# Antibody mutations against a Streptomyces DUF7848 protein

The target is a DUF7848 domain-containing protein from Streptomyces, possibly just one domain of it.

Target sequence: MRALLRHVVWRLGLASPVADLYAECVVCGERSPVVHDRDVEDGPEDWCIAHSGGHPSHRAFRAFVVSAWRTEPDDTVGDPSATG

Starting antibody Fv, with heavy (HC) and light (LC) chains each numbered sequentially: VH: QVHLVQSGAEVKKPGASVKVSCKASGYDFTERPIHWVRQAPGQRLEWMGWIWPSQGLTRYSQKFQDRVTITRDTSASTAYMELSSLRSEDTAVYYCALYDNKPGSGLKMIWGQGTMVTVSS VL: DIVMTQSPDSLAVSLGERATINCKSSQNLFNLLRGKNKLAWYQQKPGQPPKLLFYWASTRASGVPDRFSGSGSGTDFTLTISSLQAEDVAVYYCHQSLNLPRTFGGGTKVEIK

Modelled complex:
Amino acid sequence: MRALLRHVVWRLGLASPVADLYAECVVCGERSPVVHDRDVEDGPEDWCIAHSGGHPSHRAFRAFVVSAWRTEPDDTVGDPSATG
Amino acid sequence: QVHLVQSGAEVKKPGASVKVSCKASGYDFTERPIHWVRQAPGQRLEWMGWIWPSQGLTRYSQKFQDRVTITRDTSASTAYMELSSLRSEDTAVYYCALYDNKPGSGLKMIWGQGTMVTVSS
Amino acid sequence: DIVMTQSPDSLAVSLGERATINCKSSQNLFNLLRGKNKLAWYQQKPGQPPKLLFYWASTRASGVPDRFSGSGSGTDFTLTISSLQAEDVAVYYCHQSLNLPRTFGGGTKVEIK
Repeated sequence: MRALLRHVVWRLGLASPVADLYAECVVCGERSPVVHDRDVEDGPEDWCIAHSGGHPSHRAFRAFVVSAWRTEPDDTVGDPSATG
Repeated sequence: QVHLVQSGAEVKKPGASVKVSCKASGYDFTERPIHWVRQAPGQRLEWMGWIWPSQGLTRYSQKFQDRVTITRDTSASTAYMELSSLRSEDTAVYYCALYDNKPGSGLKMIWGQGTMVTVSS
Repeated sequence: DIVMTQSPDSLAVSLGERATINCKSSQNLFNLLRGKNKLAWYQQKPGQPPKLLFYWASTRASGVPDRFSGSGSGTDFTLTISSLQAEDVAVYYCHQSLNLPRTFGGGTKVEIK
């Protein structure tokens, strides 16, 4: 007689409710401060403008949206009704 | 609570310099640029420049480019605006300001209390 | 520099009546990356720093009463006070945050008739 095999259902969710948003200069690798909402003033795009104003040959940037994820076990083994 | 506290009023003679401080609290000082804006009596608000504290990046209005220097001390969470070669038309209230960008809340503009600089001959 | 032109320069309105303030910019204030008009409205009372009322033309700032509304796009913008209250007596400024230098309108003084 084989023992009852336990299985775990995994689900994926957010580890943080907010994303990190920032920009990076392609030429020098400097980064804007991080914001957590697209609907801001003085955000990454304004930083890019400031950066080019101080470094006129630095005109190319990458924009980043970083989301933190986490898995959680959704353990359905041990349901009291499983004994019945 | 985000706060900006400025240094006190100054009286200067033409040709002198003035340096106004703006101490920030209630947030990570490097997260946001600080703007400097002035208002002469009865006149419109006038943007002078800004500083992004993490790298010290500054940009100035062309009107002030030759006379203004904006700096910061990150260990003191303080920005400074220095205006040199003062003239009577530089008599104004000088403000520092920043945007408070909290997620899920409306945008708010935080202003310092203002610093009156009087230039008298 | 982007020139901001307000009209009227002053406005006298009876309590409870509508006040309308216009602002025109010398350049289109629409930011393509954000999809927003980079126009703000400020209220300033004597001896006080300005208070933000609206940003991105029509987005209400925190703590601003419902009787205020902001509208417009491109180069033409309007601030409306639907029912003027005594505490609304102030000078109102429009402001653009599209380009450097940032620039303000000349102001509109609102008074009670």

Every structure and outcome here reflects how a prediction model sees the interface, and none comes from an experiment.

## CDR-H3 and the light chain loops

HC Y99L + LC K36N is predicted to weaken binding relative to the starting antibody, which remains the parent. In CDR-H3, Leu99 rests against target Glu41 and Asp42 as the tyrosine did. In CDR-L1, Asn36 gives up the lysine's faint contact with target Asp39. HC Asn101 also slips from target Val40 to Asp39, and LC Arg34 loses a hydrogen bond to the target backbone. Removing a positive charge beside an acidic loop may contribute, but the two mutations cannot be separated here.

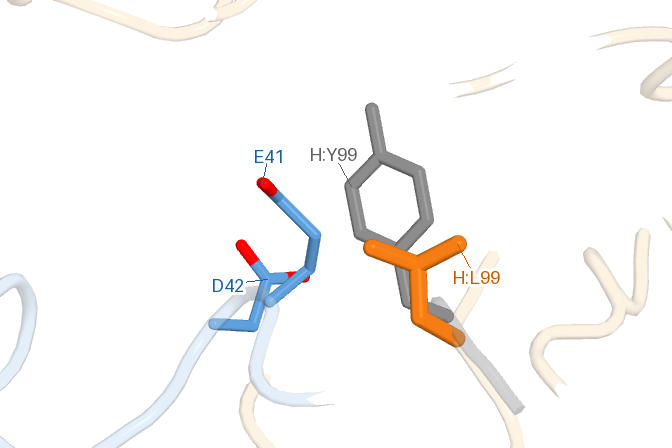
HC Y99L beside target Glu41 and Asp42, with the old side chain in gray, the new one in orange and target residues in blue. Each close-up shows one of several predicted models, with close polar atoms joined by dashes; the text counts only contacts that most of the models share.

LC F30L + N99I leaves predicted binding about the same, so the parent stays. Neither position, in CDR-L1 and CDR-L3 respectively, holds a steady contact with the target before or after mutation, which probably explains the indifference. LC Leu33 picks up contact with target Glu45, to no evident benefit.

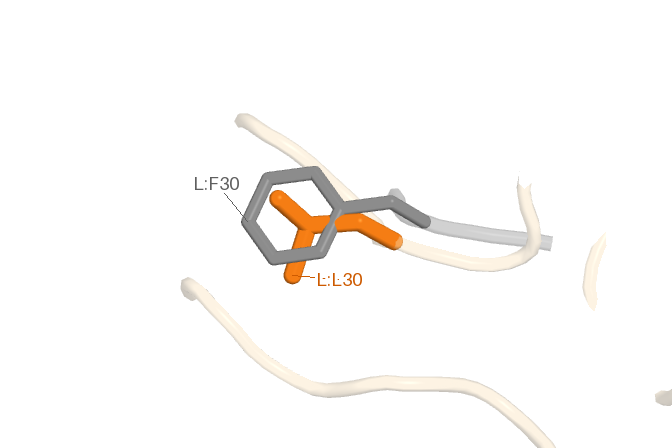
LC F30L, with no target residue near enough to be drawn.

## Around target Pro33 and Asp42

The mutant HC P33L + W52L + L57F is expected to be a weaker binder and is set aside. In the parent, CDR-H2 Trp52 spans target Pro33, Asp42 and the helix residues Asp46, Trp47 and Ala50. Leu52 reaches only target Pro33. The pose shifts: HC Leu33 touches target Pro33 as well as Asp42, and HC Phe57 meets target Glu30 instead of His51. The salt bridge from LC Arg102 to target Asp46 also breaks. Losing the broad indole ring is a plausible cause, though it is not tested alone.

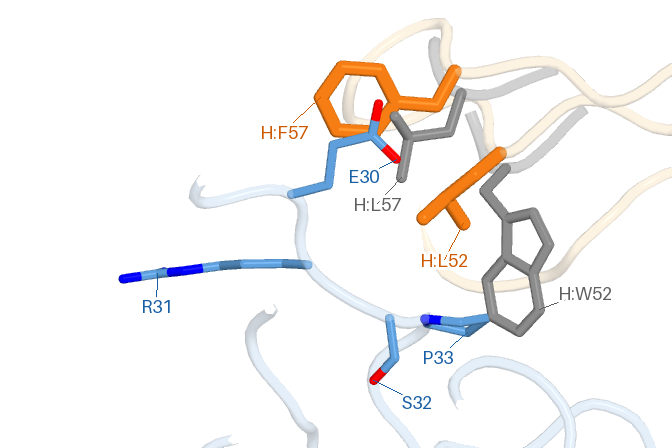
HC W52L and L57F near target Glu30, Arg31, Ser32 and Pro33, with the parent laid onto the new pose.

With HC H35Y + LC S97R, the antibody is less likely to bind, by the model, and the parent is retained. CDR-H1 His35 donates a hydrogen bond to target Asp42, whereas Tyr35 only grazes it. CDR-L3 Arg97 replaces the serine's hydrogen bond to target Glu41 with salt bridges to Glu41 and Asp42. Meanwhile HC Tyr99 loses touch with target Asp42, and LC Trp56 with target Val40. The larger side chains may crowd this site despite the complementary charge.

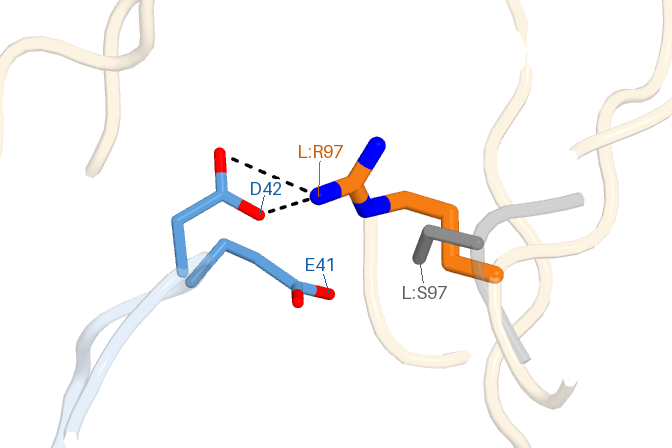
LC S97R with target Glu41 and Asp42.

HC E31D + S54M is predicted to strengthen binding, and this mutant becomes the parent. CDR-H1 Asp31 merely brushes target Pro33, like the glutamate before it. In CDR-H2, Met54 settles against that proline, which the serine hardly reached, and neighboring HC Gln55 now lies against target Trp47. A flexible, nonpolar side chain suits a proline ring, so Met54 is the likelier contributor, although the mutations arrive together.

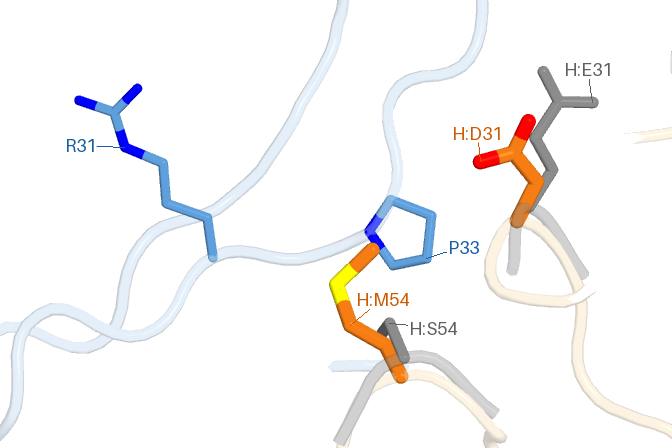
HC S54M and E31D near target Arg31 and Pro33.

HC T30N + LC K38Y + LC R102N is expected to be a far weaker binder and is dropped. HC position 30 stays at the fringe of target Pro33. The light chain changes are more drastic: Lys38 in CDR-L1 forms a salt bridge with target Glu41, and Arg102 in CDR-L3 pairs with target Asp42 and Asp46. Neither neutral replacement keeps a steady contact. The acidic patch on the target probably needs these positive partners.

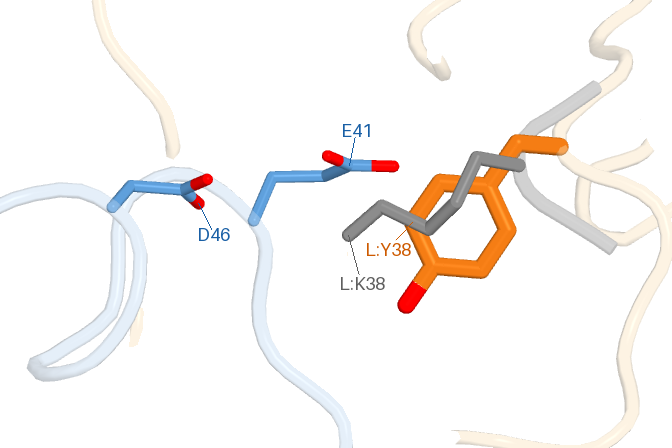
LC K38Y with target Glu41 and Asp46.

By the model, HC D31E + P33V is less likely to bind, so the parent stands. Restoring Glu31 leaves the marginal contact with target Pro33 as it was, and Val33 touches target Asp42 just as the proline did. The losses lie in CDR-H2, where Met54 leaves target Pro33 and Gln55 no longer lies against target Trp47. The rigid HC proline may help position the neighboring loop, but the reversal at position 31 could also matter.

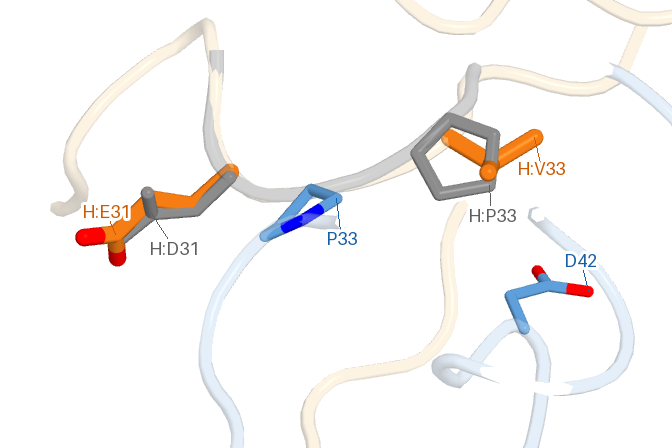
HC P33V and D31E beside target Pro33 and Asp42.

## Facing target Glu41

HC T30D + HC L107D + LC K38Y is predicted to weaken binding severely and is discarded. The model cannot place this mutant reliably, so its contacts are unknown. In the parent, HC Thr30 is peripheral, while CDR-H3 Leu107 and LC Lys38 both meet target Glu41. Putting a carboxylate beside that glutamate while removing its positive partner would be expected to cause repulsion.

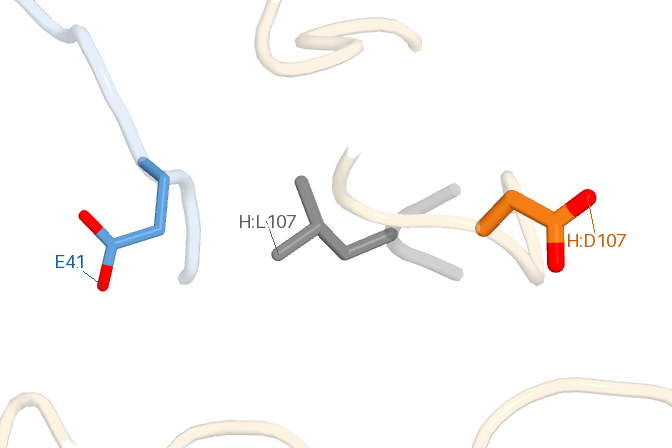
HC L107D near target Glu41, with the mutant laid onto the parent's pose.

The mutant HC P33R + Y99K is also far less likely to bind, by the model, and the parent is unchanged. No dependable binding mode emerges. In the parent, HC Pro33 sits against target Asp42, and HC Tyr99 covers target Glu41 and Asp42. Positive charges might seem a natural match, but these long side chains may fit poorly where a compact proline and a flat ring provide close packing.

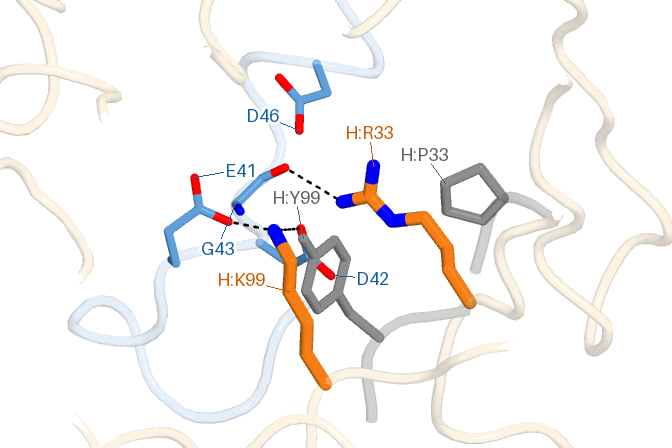
HC Y99K and P33R with target Glu41, Asp42, Gly43 and Asp46.

For HC T30P + Y99F, the model sees binding as about equally likely, and neither mutation is kept. Pro30 skims target Pro33 as the threonine did. Phe99 preserves the contacts with target Glu41 and Asp42, suggesting that the tyrosine hydroxyl is dispensable. LC Arg34 comes near the like charge of target Arg38, without an evident overall penalty.

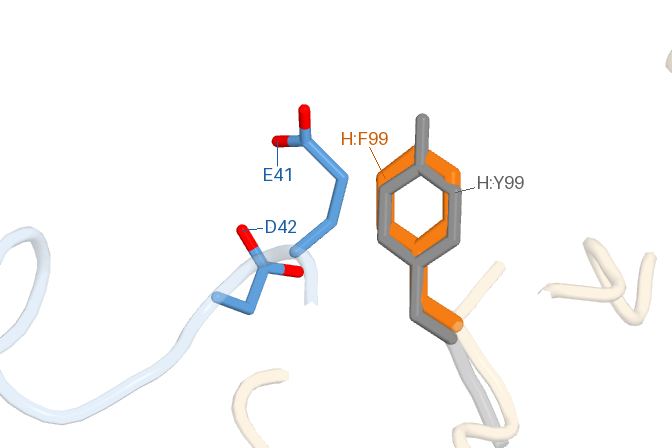
HC Y99F against target Glu41 and Asp42.

HC Y99L + P103R is expected to bind about as well as the parent, which stays in place. Leu99 again maintains contact with target Glu41 and Asp42, so an aromatic ring seems optional here. Further along CDR-H3, Arg103 finds no steady partner, where the proline lightly touched target Val18 and His36. This tolerance of leucine casts suspicion on LC K36N in the earlier Y99L mutant, though the parents differ.

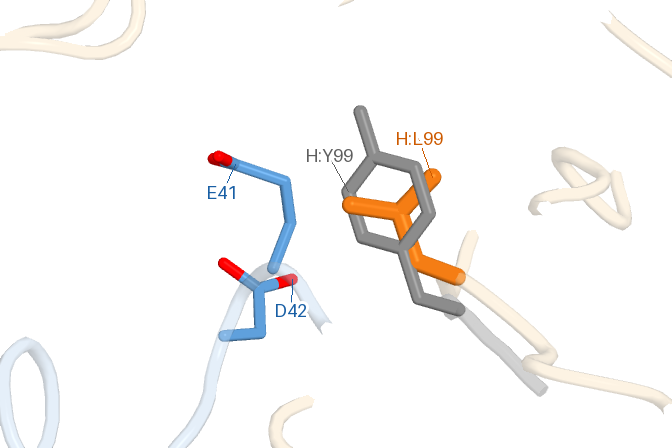
HC Y99L alongside target Glu41 and Asp42.

## CDR-H2 and the target helix

A much weaker binder is expected from HC P33G + HC L57G + LC L33G, and it is not carried forward. HC Gly33 loses the proline's contact with target Asp42, HC Gly57 gives up the leucine's hold on target Ala50 and His51, and LC Gly33 loses a slight touch on target Glu45. HC Trp52 also pulls away from target Asp46 and Ala50, and HC Gln55 loses its hydrogen bond to the backbone of target Arg31. Glycine removes packing surface and loosens loops, and both effects may contribute.

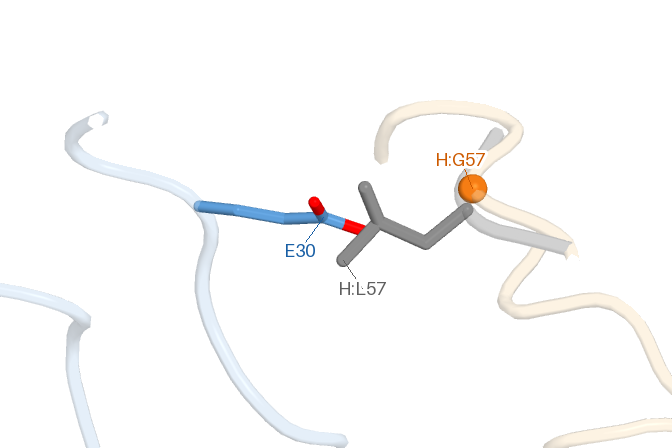
HC L57G near target Glu30, with the parent laid onto the new pose.

HC W52F + Y99Q is predicted to weaken binding sharply, leaving the parent in place. The model finds no trustworthy arrangement for the complex. Phenylalanine may be too small to span target Pro33, Asp42 and the helix as Trp52 does, and glutamine puts a polar group where the tyrosine ring covers target Glu41 and Asp42. Either mutation, or both, could be responsible.

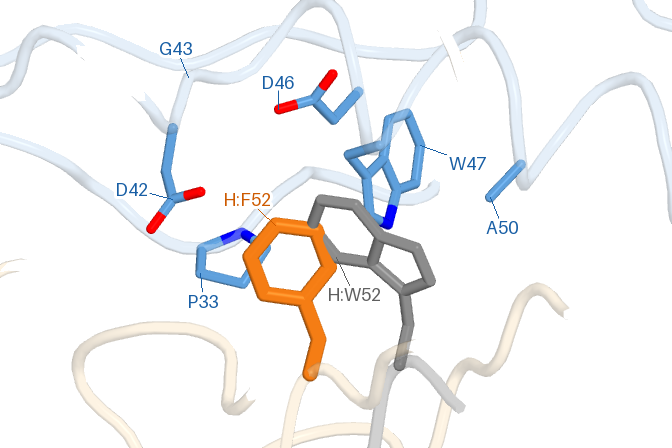
HC W52F with target Pro33, Asp42, Gly43, Asp46, Trp47 and Ala50.

## Along the target's acidic loop

Predicted binding holds roughly steady with HC L107F + LC R34H, and the parent is kept. Phe107 extends the leucine's contact with target Glu41 to Val40. CDR-L1 His34 loses the arginine's salt bridge to target Glu45, but keeps the hydrogen bond to the backbone of target Arg38 and adds one to that of Val40. These gains and losses may cancel.

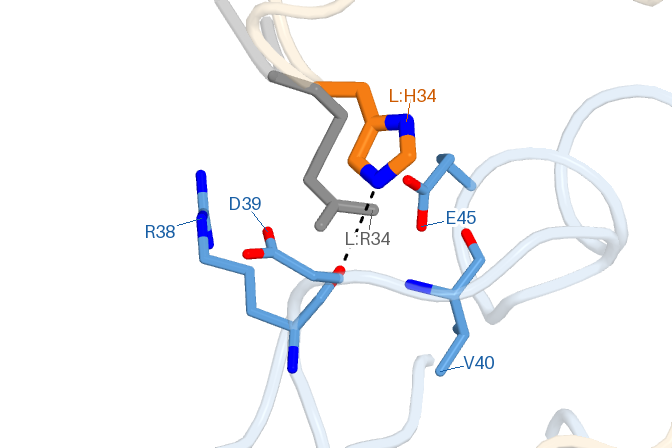
LC R34H near target Arg38, Asp39, Val40 and Glu45.

HC D31F + Y99W is neither more nor less likely to bind, by the model, and is not adopted. Phe31 makes fuller contact with target Pro33 than the aspartate did, and Trp99 covers target Glu41 and Asp42 like the tyrosine. LC Arg34 again approaches target Arg38. The contacts do not settle why the added packing brings no benefit.

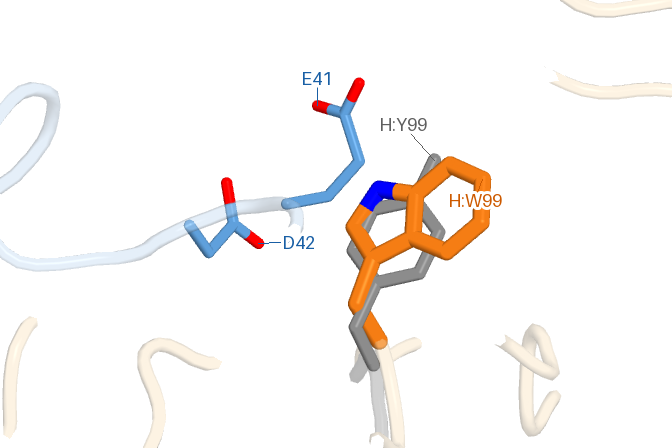
HC Y99W against target Glu41 and Asp42.

HC L107Q + LC N31S + LC K38R is expected to be a stronger binder and becomes the new parent. Gln107 keeps the contact with target Glu41, adds target Val40 and hydrogen-bonds to the Glu41 backbone, which a leucine side chain cannot do. LC Arg38 forms salt bridges with target Glu41, Glu45 and Asp46, where this parent's lysine paired only with Glu41. Its broad guanidinium group seems well suited to clustered acids. LC position 31 has no steady contact in either form. Both sets of new interactions plausibly help, but neither is isolated.

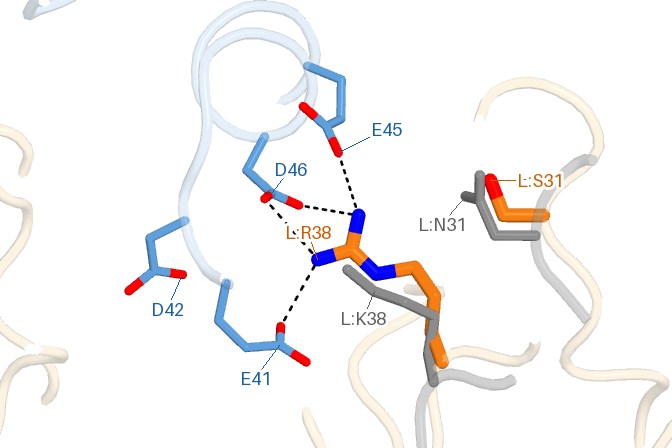
LC K38R and N31S with target Glu41, Asp42, Glu45 and Asp46.

Adding HC R59S + N101Y is predicted to strengthen binding, and both mutations are kept. CDR-H3 Tyr101 retains the asparagine's contact with target Val40 and also reaches target Asp37, lying against it and forming a hydrogen bond. Tyrosine offers a ring for packing and a hydroxyl for the acid, which may explain the gain. CDR-H2 position 59 remains peripheral, brushing target Ala50 instead of Gly53, though its share is unknown. HC Pro103 loses contact with target Val18, and LC Trp56 with target Val40.

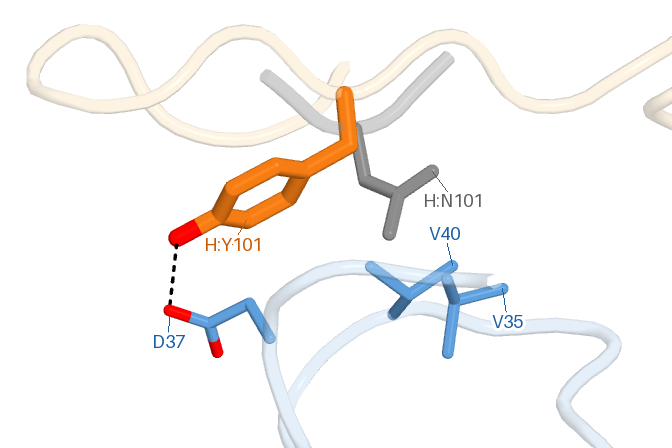
HC N101Y near target Val35, Asp37 and Val40.

## What this target wants

The best design carries HC E31D + S54M + R59S + N101Y + L107Q and LC N31S + K38R. It is expected to be a far stronger binder than the starting antibody, and its interface is modelled with confidence.

Final sequence: VH: QVHLVQSGAEVKKPGASVKVSCKASGYDFTDRPIHWVRQAPGQRLEWMGWIWPMQGLTSYSQKFQDRVTITRDTSASTAYMELSSLRSEDTAVYYCALYDYKPGSGQKMIWGQGTMVTVSS VL: DIVMTQSPDSLAVSLGERATINCKSSQNLFSLLRGKNRLAWYQQKPGQPPKLLFYWASTRASGVPDRFSGSGSGTDFTLTISSLQAEDVAVYYCHQSLNLPRTFGGGTKVEIK

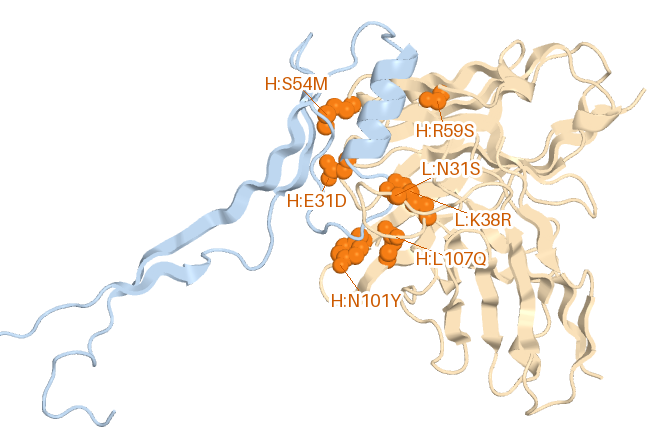
The whole final complex, with the target in pale blue, the antibody in pale orange and side chains that differ from the start as orange spheres.

The predictions favor positive charge from the light chain against the target's acids: Arg38 for target Glu41, Glu45 and Asp46, Arg102 for target Asp46, and Lys36 for target Asp39. LC position 34 appears to accept arginine or histidine, both of which hydrogen-bond to the target backbone.

Close to target Glu41 and Asp42, they favor the compact HC Pro33, hydrogen bonds from HC His35 and LC Ser97, and an aromatic residue or leucine at HC position 99. HC Gln107 and Tyr101 combine packing with hydrogen bonding along the same target loop. In CDR-H2, the preference is for broad Trp52 between the target's loop and helix, Met54 against target Pro33, Gln55 bonding to target Trp47 and the Arg31 backbone, and Leu57 against target Trp47 and His51.

Because every mutant combines mutations, these individual preferences are inferences. The predictions argue against neutralizing LC positions 38 and 102, placing an acid beside target Glu41, shrinking HC Trp52, replacing packing residues with glycine, or forcing long positive side chains into the close-fitting site around target Asp42.